# Antibody Fv substitutions against a Phocaeicola sigma-70 region 2 protein

The target is an RNA polymerase sigma-70 region 2 domain-containing protein from Phocaeicola.

Target sequence, possibly a single domain: MDTTDDFDIKDLISELQANSKKAYTQLYNKYSALLYSFVFKLTKSDTLSQDIVQEAFIKIWINRKELSIDISIKSYLFHLVPNLQ

Starting Fv, numbered sequentially along each chain: VH: EVQLQQPGPVLVKPGASVRMSCKASGYDFDDNPMNWVKQSHGKSLEWIGIIIEELDYIKYNQKFKGKATLTVDTSSSTAYMELNSLTSEDSAVYYCTRHKILKNGVSAMAYWGQGTSVTVSS VL: DVVLTQTPLSLPVNIGDQASISCKSTKSLVDGGGITSLDWYLQKPGQSPQLLIYLVSNRYSGVPDRFSGSGSGTDFTLKISRVEAEDLGVYYCFQDRFPSTFGSGTKLEIK

The two are predicted to dock like this:
Amino acid sequence: MDTTDDFDIKDLISELQANSKKAYTQLYNKYSALLYSFVFKLTKSDTLSQDIVQEAFIKIWINRKELSIDISIKSYLFHLVPNLQ
Amino acid sequence: EVQLQQPGPVLVKPGASVRMSCKASGYDFDDNPMNWVKQSHGKSLEWIGIIIEELDYIKYNQKFKGKATLTVDTSSSTAYMELNSLTSEDSAVYYCTRHKILKNGVSAMAYWGQGTSVTVSS
Amino acid sequence: DVVLTQTPLSLPVNIGDQASISCKSTKSLVDGGGITSLDWYLQKPGQSPQLLIYLVSNRYSGVPDRFSGSGSGTDFTLKISRVEAEDLGVYYCFQDRFPSTFGSGTKLEIK
């Protein structure tokens, strides 16, 4: 994994745990397009894919205070998507 | 410990609106995804929607879009739900419920208000 | 939408009996990480629902160990090894994908 991404992500996770909407938005901007592309290949539906992506980020927010600072947030985020197959 | 306080029973006329409150106490209000749930007499529970004020996020069950409006007043630690254009189909007990963060890195709706009974009567 | 169907709808028992409640989902509840989000609630007469089990099999704080949950994919079971009077009420399964849905309910009552 990229060492630079690890430093940036640890700061974002820490700020997210401190209820930072700005950190949430930065996380969303960093990964939402990647997650959408992944989900759309499975659903073939723009509306459903947008909903699934948004739900994954909402789950991160809801569970933010239990996230490990050492977690791969990208991997965690992709695992939150329903198993569509 | 988080406590959710809802008002007692209300009787309303068809066509009117009702706004009910859910006041949170305890120091967890800032961690505030609030859900609303409907229970019609003799029927199962129905999820109405969720509001997360910090994110300016609201998601409604499609069945309740246009019927229910969810808001939060953070200065008073109170969530609100308004139901409009009331009919007898809206007579039910309405619960507010809130997630608790659990030790397995997940959350579930562990905090519930006592419910507000709404009766729509001609 | 995910539909959760519970059987039986009514389950009459004697105190001390084992009880078993089924919840069947129209869609798999497994996420990409292999986590299955299926919760159980009990609504005792005149009370609000209370959380019993989360993530299929984890007992919520204060829930006695006579309650156990199991299942995978689309088929889930709540078991009560020895029913006590305070266990009476309506049991609901729940899934958290939007729109979140509750099961049809199972009323546990004394014969």

All structures and binding changes described here are computed predictions, not laboratory measurements.

## Heavy L55N

Heavy L55N greatly underperforms the starting design in silico. Heavy Leu55, in CDR-H2, packs against target Tyr24 and Trp61, whereas the mutant cannot be placed reliably on the target. A polar amide is probably a poor replacement for a hydrocarbon side chain against these aromatic rings. The starting design remains the incumbent.

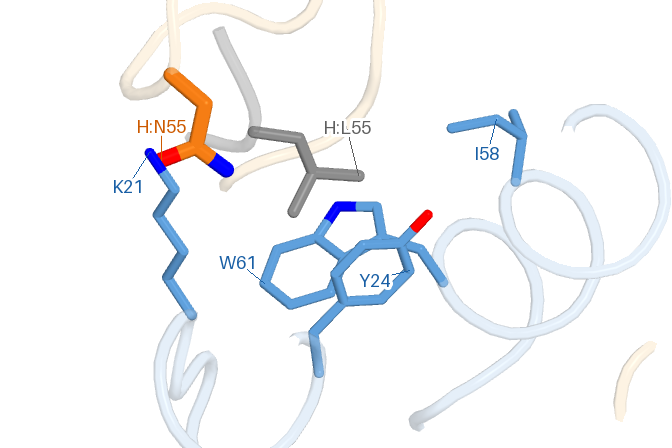
Heavy L55N overlaid on the earlier pose near target Lys21, Tyr24, Ile58 and Trp61, with the old side chain gray, the new one orange and target residues blue. In every panel, a dashed line is a polar contact in that particular model; the discussion ignores those that don't recur across predictions.

## Light D96R

Predicted binding is much weaker with light D96R. Light Asp96, in CDR-L3, forms a salt bridge with target Lys59. The mutant's pose is too uncertain to interpret, but arginine would put a positive charge beside that lysine, making repulsion a plausible cause. Aspartate stays.

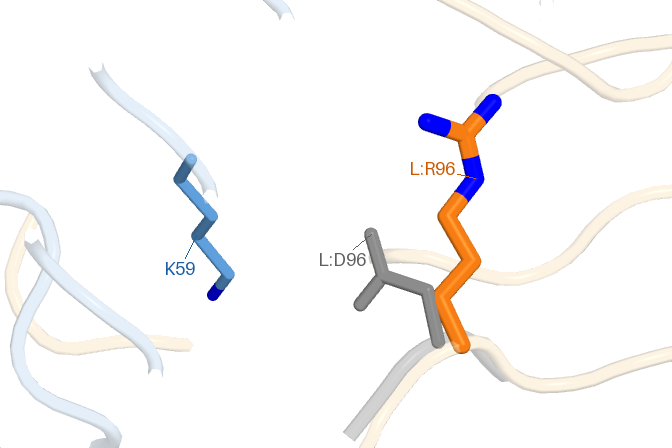
Light D96R beside target Lys59.

## Heavy D56L

With heavy D56L, the modelled interface deteriorates. The incumbent's heavy Asp56, in CDR-H2, pairs with target Lys21, and no dependable binding mode emerges for the leucine mutant. A purely hydrophobic group may be ill suited to a polar site facing a charged amine. The substitution is dropped.

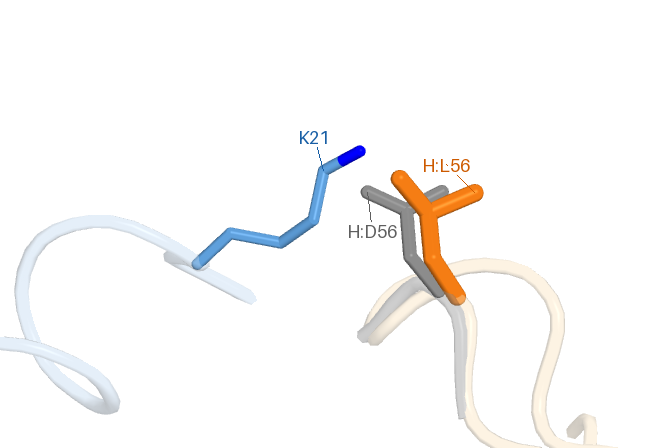
Heavy D56L beside target Lys21.

## Light N58K

Light N58K reduces predicted binding and is not kept. Light Asn58, in CDR-L2, has no persistent contact with the target, yet lysine here leaves the placement of the Fv uncertain. The contacts do not explain the loss.

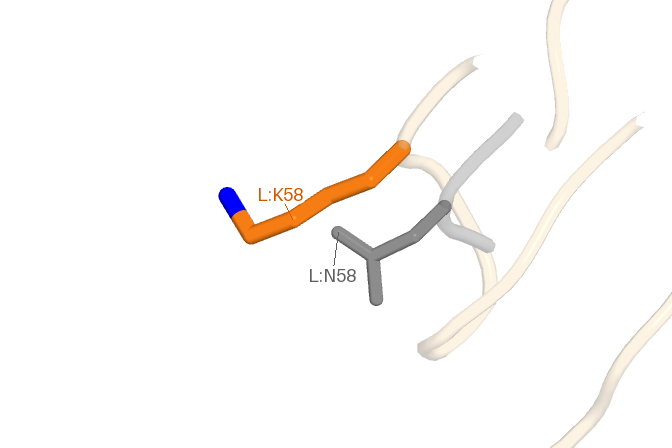
Light N58K, with no target residue near enough to draw.

## Heavy Y57L + light D96Y

Predicted binding is essentially unchanged by heavy Y57L + light D96Y. In CDR-H2, heavy Tyr57 rests against target Gln54 and Ile58, while leucine keeps Ile58 and meets Tyr24 instead of Gln54. Light Tyr96 replaces the salt bridge to target Lys59 with packing and a hydrogen bond from its own backbone.

Elsewhere, heavy Ile50, Leu55 and Lys59 gain packing, but heavy Ile101 leaves target Lys65, and light Gly32 and Gly33 lose their backbone bonds to target His79. Gains and losses may cancel. The salt bridge at light 96 appears dispensable in this combination, though neither substitution is tested alone. The incumbent stands.

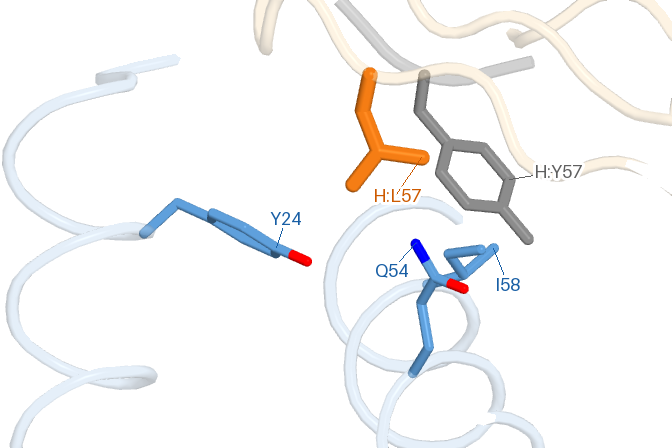
Heavy Y57L with target Tyr24, Gln54 and Ile58.

## Light G32L

The modelled interface improves greatly with light G32L. Light Gly32, in CDR-L1, offers only backbone hydrogen bonds to the backbone of target His79 and Val81. Leucine preserves these and adds packing against target Phe38, His79, Val81 and Asn83, while neighbouring light Asp31 comes to rest on target Leu80. The likely benefit is that leucine covers a partly hydrophobic patch that glycine leaves bare. This mutant becomes the incumbent.

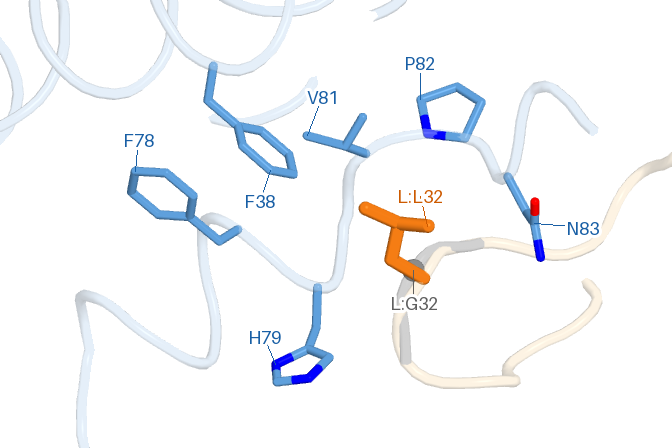
Light G32L among target Phe38, Phe78, His79, Val81, Pro82 and Asn83.

## Light L32S

Light L32S makes predicted binding far weaker than the incumbent's. Serine retains the backbone bonds to target His79 and Val81, still packs on His79, and adds a hydrogen bond to the Val81 backbone. It gives up leucine's packing against target Phe38, Val81 and Asn83. The new polar bond apparently cannot make up for the missing nonpolar bulk, so leucine stays.

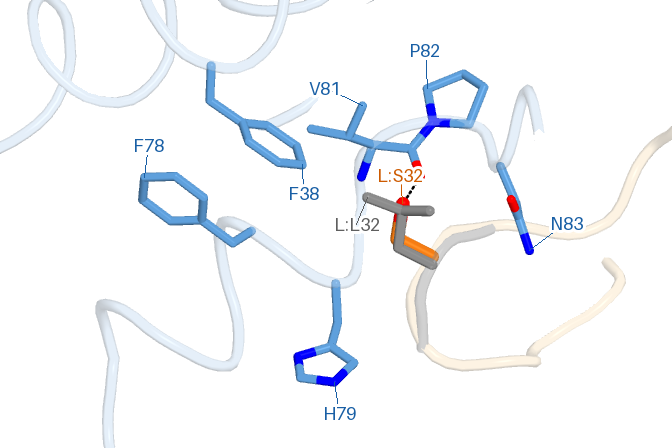
Light L32S among target Phe38, Phe78, His79, Val81, Pro82 and Asn83.

## Heavy L55S

In silico, heavy L55S underperforms the incumbent. The packing of heavy Leu55 on target Tyr24 and Trp61 disappears, and serine finds no lasting partner. Heavy Asp56 also loses its salt bridge to target Lys21, and heavy Ser107 its backbone bond to target Asn63, although heavy Ile50 gains target Ile58. Together with the asparagine mutant, this suggests that the aromatic patch needs a hydrophobic partner. Serine is not retained.

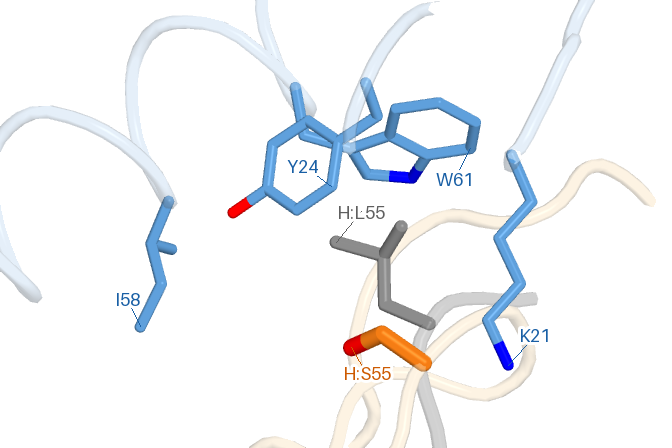
Heavy L55S near target Lys21, Tyr24, Ile58 and Trp61.

## Heavy L55I + light D31N

Heavy L55I + light D31N strengthens predicted binding. Both residues keep their predecessors' partners: heavy Ile55 packs on target Tyr24 and Trp61, and light Asn31, in CDR-L1, on target Leu80. Heavy Ile101 gains target Ile62, while heavy Ile52 loses target Trp61 and heavy Tyr57 loses target Gln54.

Isoleucine preserves hydrophobic character, and a neutral amide may sit more comfortably than a carboxylate beside the target's leucine. The contacts do not reveal which substitution is responsible, and both pass into the new incumbent.

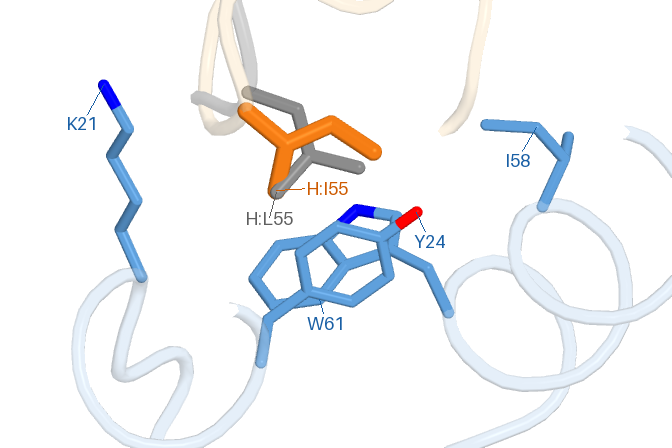
Heavy L55I near target Lys21, Tyr24, Ile58 and Trp61.

## Light N31G + L32Y

The modelled interface deteriorates sharply under light N31G + L32Y. Glycine loses the packing on target Leu80 and only grazes the surrounding residues. Tyrosine keeps target Phe38 and Val81, including the Val81 backbone bond, but lacks leucine's contacts with His79 and Asn83. The heavy chain both gains and loses packing, and the salt bridge from heavy Lys59 to target Asp51 breaks.

The rigid ring may fit poorly, or glycine may loosen CDR-L1, and this mutant cannot separate those explanations. Neither substitution is kept.

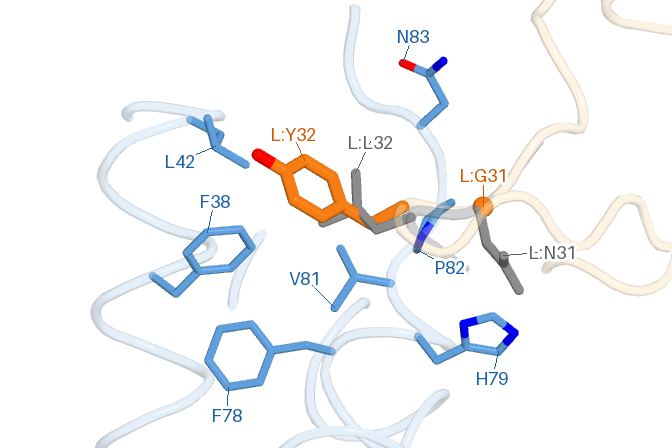
Light N31G + L32Y with target Phe38, Leu42, Phe78, His79, Val81, Pro82 and Asn83.

## Light S37R

Predicted binding is greatly reduced by light S37R. Light Ser37, in CDR-L1, just brushes target Lys59, and the arginine mutant yields no trustworthy pose. As with light D96R, a large cation is introduced near that lysine, so repulsion or crowding could be responsible. Serine remains.

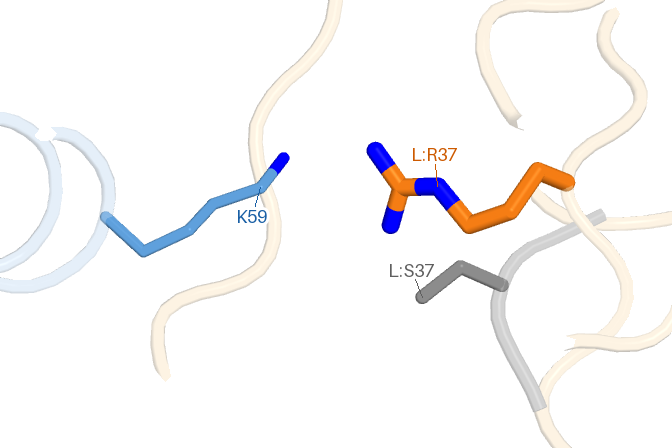
Light S37R beside target Lys59.

## Heavy D30E

Heavy D30E performs about as well as the incumbent in silico. The backbone of heavy Asp30, in CDR-H1, hydrogen-bonds to target Arg64, whereas glutamate holds no consistent contact. That bond seems to contribute little, and the incumbent is retained.

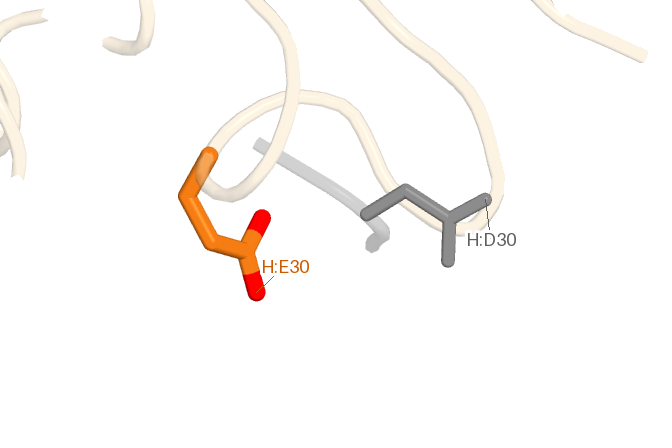
Heavy D30E with the earlier binder overlaid on the new pose, and no target residue near enough to draw.

## Heavy I101P

With heavy I101P, predicted binding is improved. Heavy Ile101, in CDR-H3, packs on target Ile62 and Glu66, while proline lies against Lys65 and Glu66. Heavy Ser107 gains a hydrogen bond to the target Ile62 backbone, and heavy Ile52 and Tyr57 recover target Trp61 and Gln54, respectively. In exchange, heavy Pro33 leaves target Ile62, heavy Ile52 leaves target Ile58, and heavy Lys59 loses its salt bridge to target Asp51.

This mixed exchange does not clearly account for the gain, but proline's restricted backbone may hold the loop in a favorable shape. The mutant takes over as incumbent.

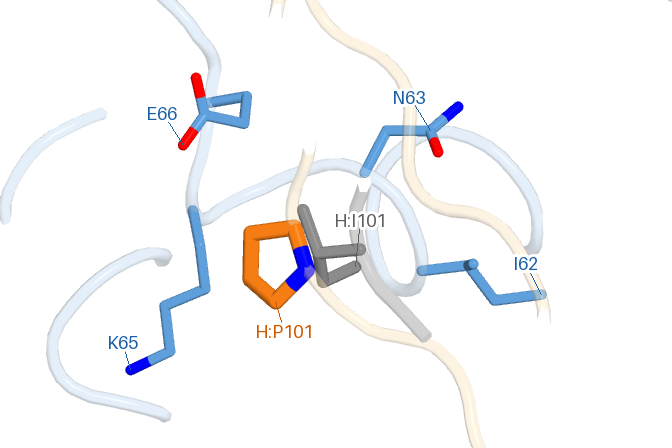
Heavy I101P with target Ile62, Asn63, Lys65 and Glu66.

## Heavy L102I + light G33Q

Heavy L102I + light G33Q underperforms in silico. Heavy 102, in CDR-H3, skims target Glu66 with either side chain. Light Gln33, in CDR-L1, keeps glycine's backbone bond to target His79 and adds packing there. Heavy Gly105 and Ser107 gain hydrogen bonds to target Asn63, while light Asp96 loses its backbone bond to target Lys59.

The added contacts make the decline hard to explain. Either substitution might strain its loop, and both are discarded.

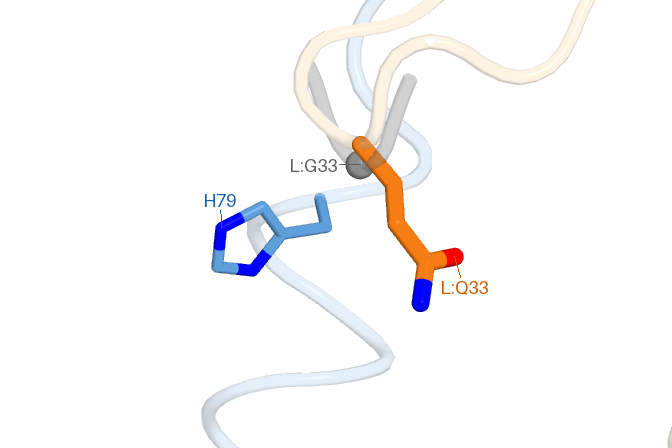
Light G33Q beside target His79.

## Heavy D56N

Heavy D56N leaves predicted binding about level. The salt bridge to target Lys21 fades to a glancing contact, and heavy Pro33 regains target Ile62. Leucine was unfavorable here in an earlier background, so a small polar side chain may matter more than the charge itself. The incumbent keeps aspartate.

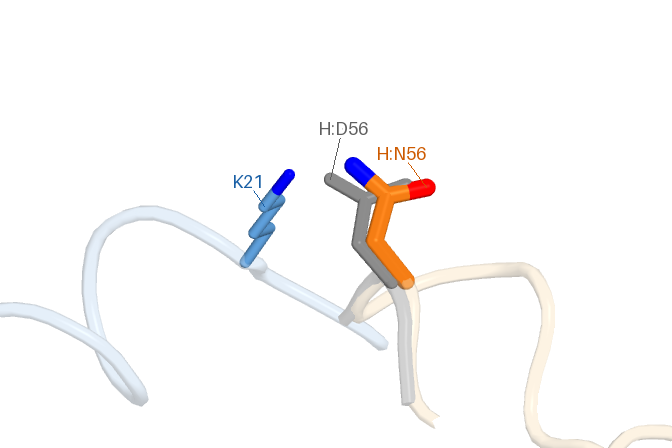
Heavy D56N beside target Lys21.

## The resulting design

The best design carries heavy L55I + I101P and light D31N + G32L. It far outperforms the starting Fv in silico, and its interface is modelled with confidence.

Final sequence: VH: EVQLQQPGPVLVKPGASVRMSCKASGYDFDDNPMNWVKQSHGKSLEWIGIIIEEIDYIKYNQKFKGKATLTVDTSSSTAYMELNSLTSEDSAVYYCTRHKPLKNGVSAMAYWGQGTSVTVSS VL: DVVLTQTPLSLPVNIGDQASISCKSTKSLVNLGGITSLDWYLQKPGQSPQLLIYLVSNRYSGVPDRFSGSGSGTDFTLKISRVEAEDLGVYYCFQDRFPSTFGSGTKLEIK

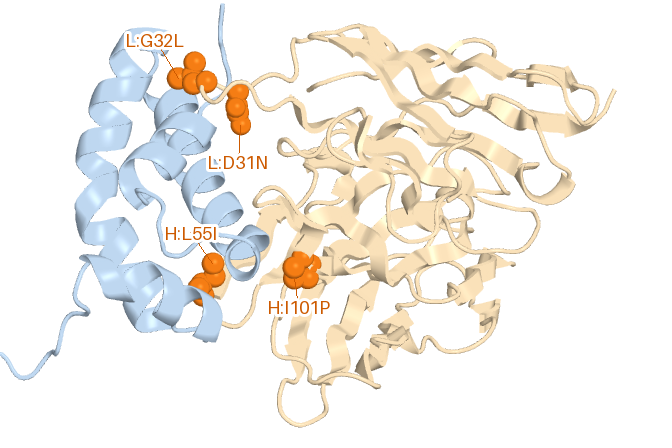
The whole final complex, with the target pale blue, the binder pale orange and side chains that differ from the start as orange spheres.

## What the target wants from a binder

The predictions favor aliphatic side chains at two sites. Light Leu32 gives the clearest gain, covering target Phe38 and the stretch from His79 to Asn83, where glycine and serine do much less well. Around it, the CDR-L1 backbone bonds to target His79, Val81 and Asn83, and light Asn31 rests on Leu80. Heavy 55 favors leucine or isoleucine against target Tyr24 and Trp61, with heavy Ile52 and Glu54 also packing on the tryptophan.

Between these sites, heavy Tyr57 and light Phe98 meet target Ile58, and heavy His99 and Ser107 meet target Ile62. Proline is preferred to isoleucine at heavy 101, beside target Lys65 and Glu66. Heavy 56 suits aspartate or asparagine opposite target Lys21, and individual salt bridges appear less important than hydrophobic fit.

The predictions disfavor small polar residues at light 32 and heavy 55, leucine at heavy 56, lysine at light 58, and arginine at light 37 or 96, near target Lys59. They also disfavor light N31G + L32Y and heavy L102I + light G33Q as pairs, with the individual effects unresolved.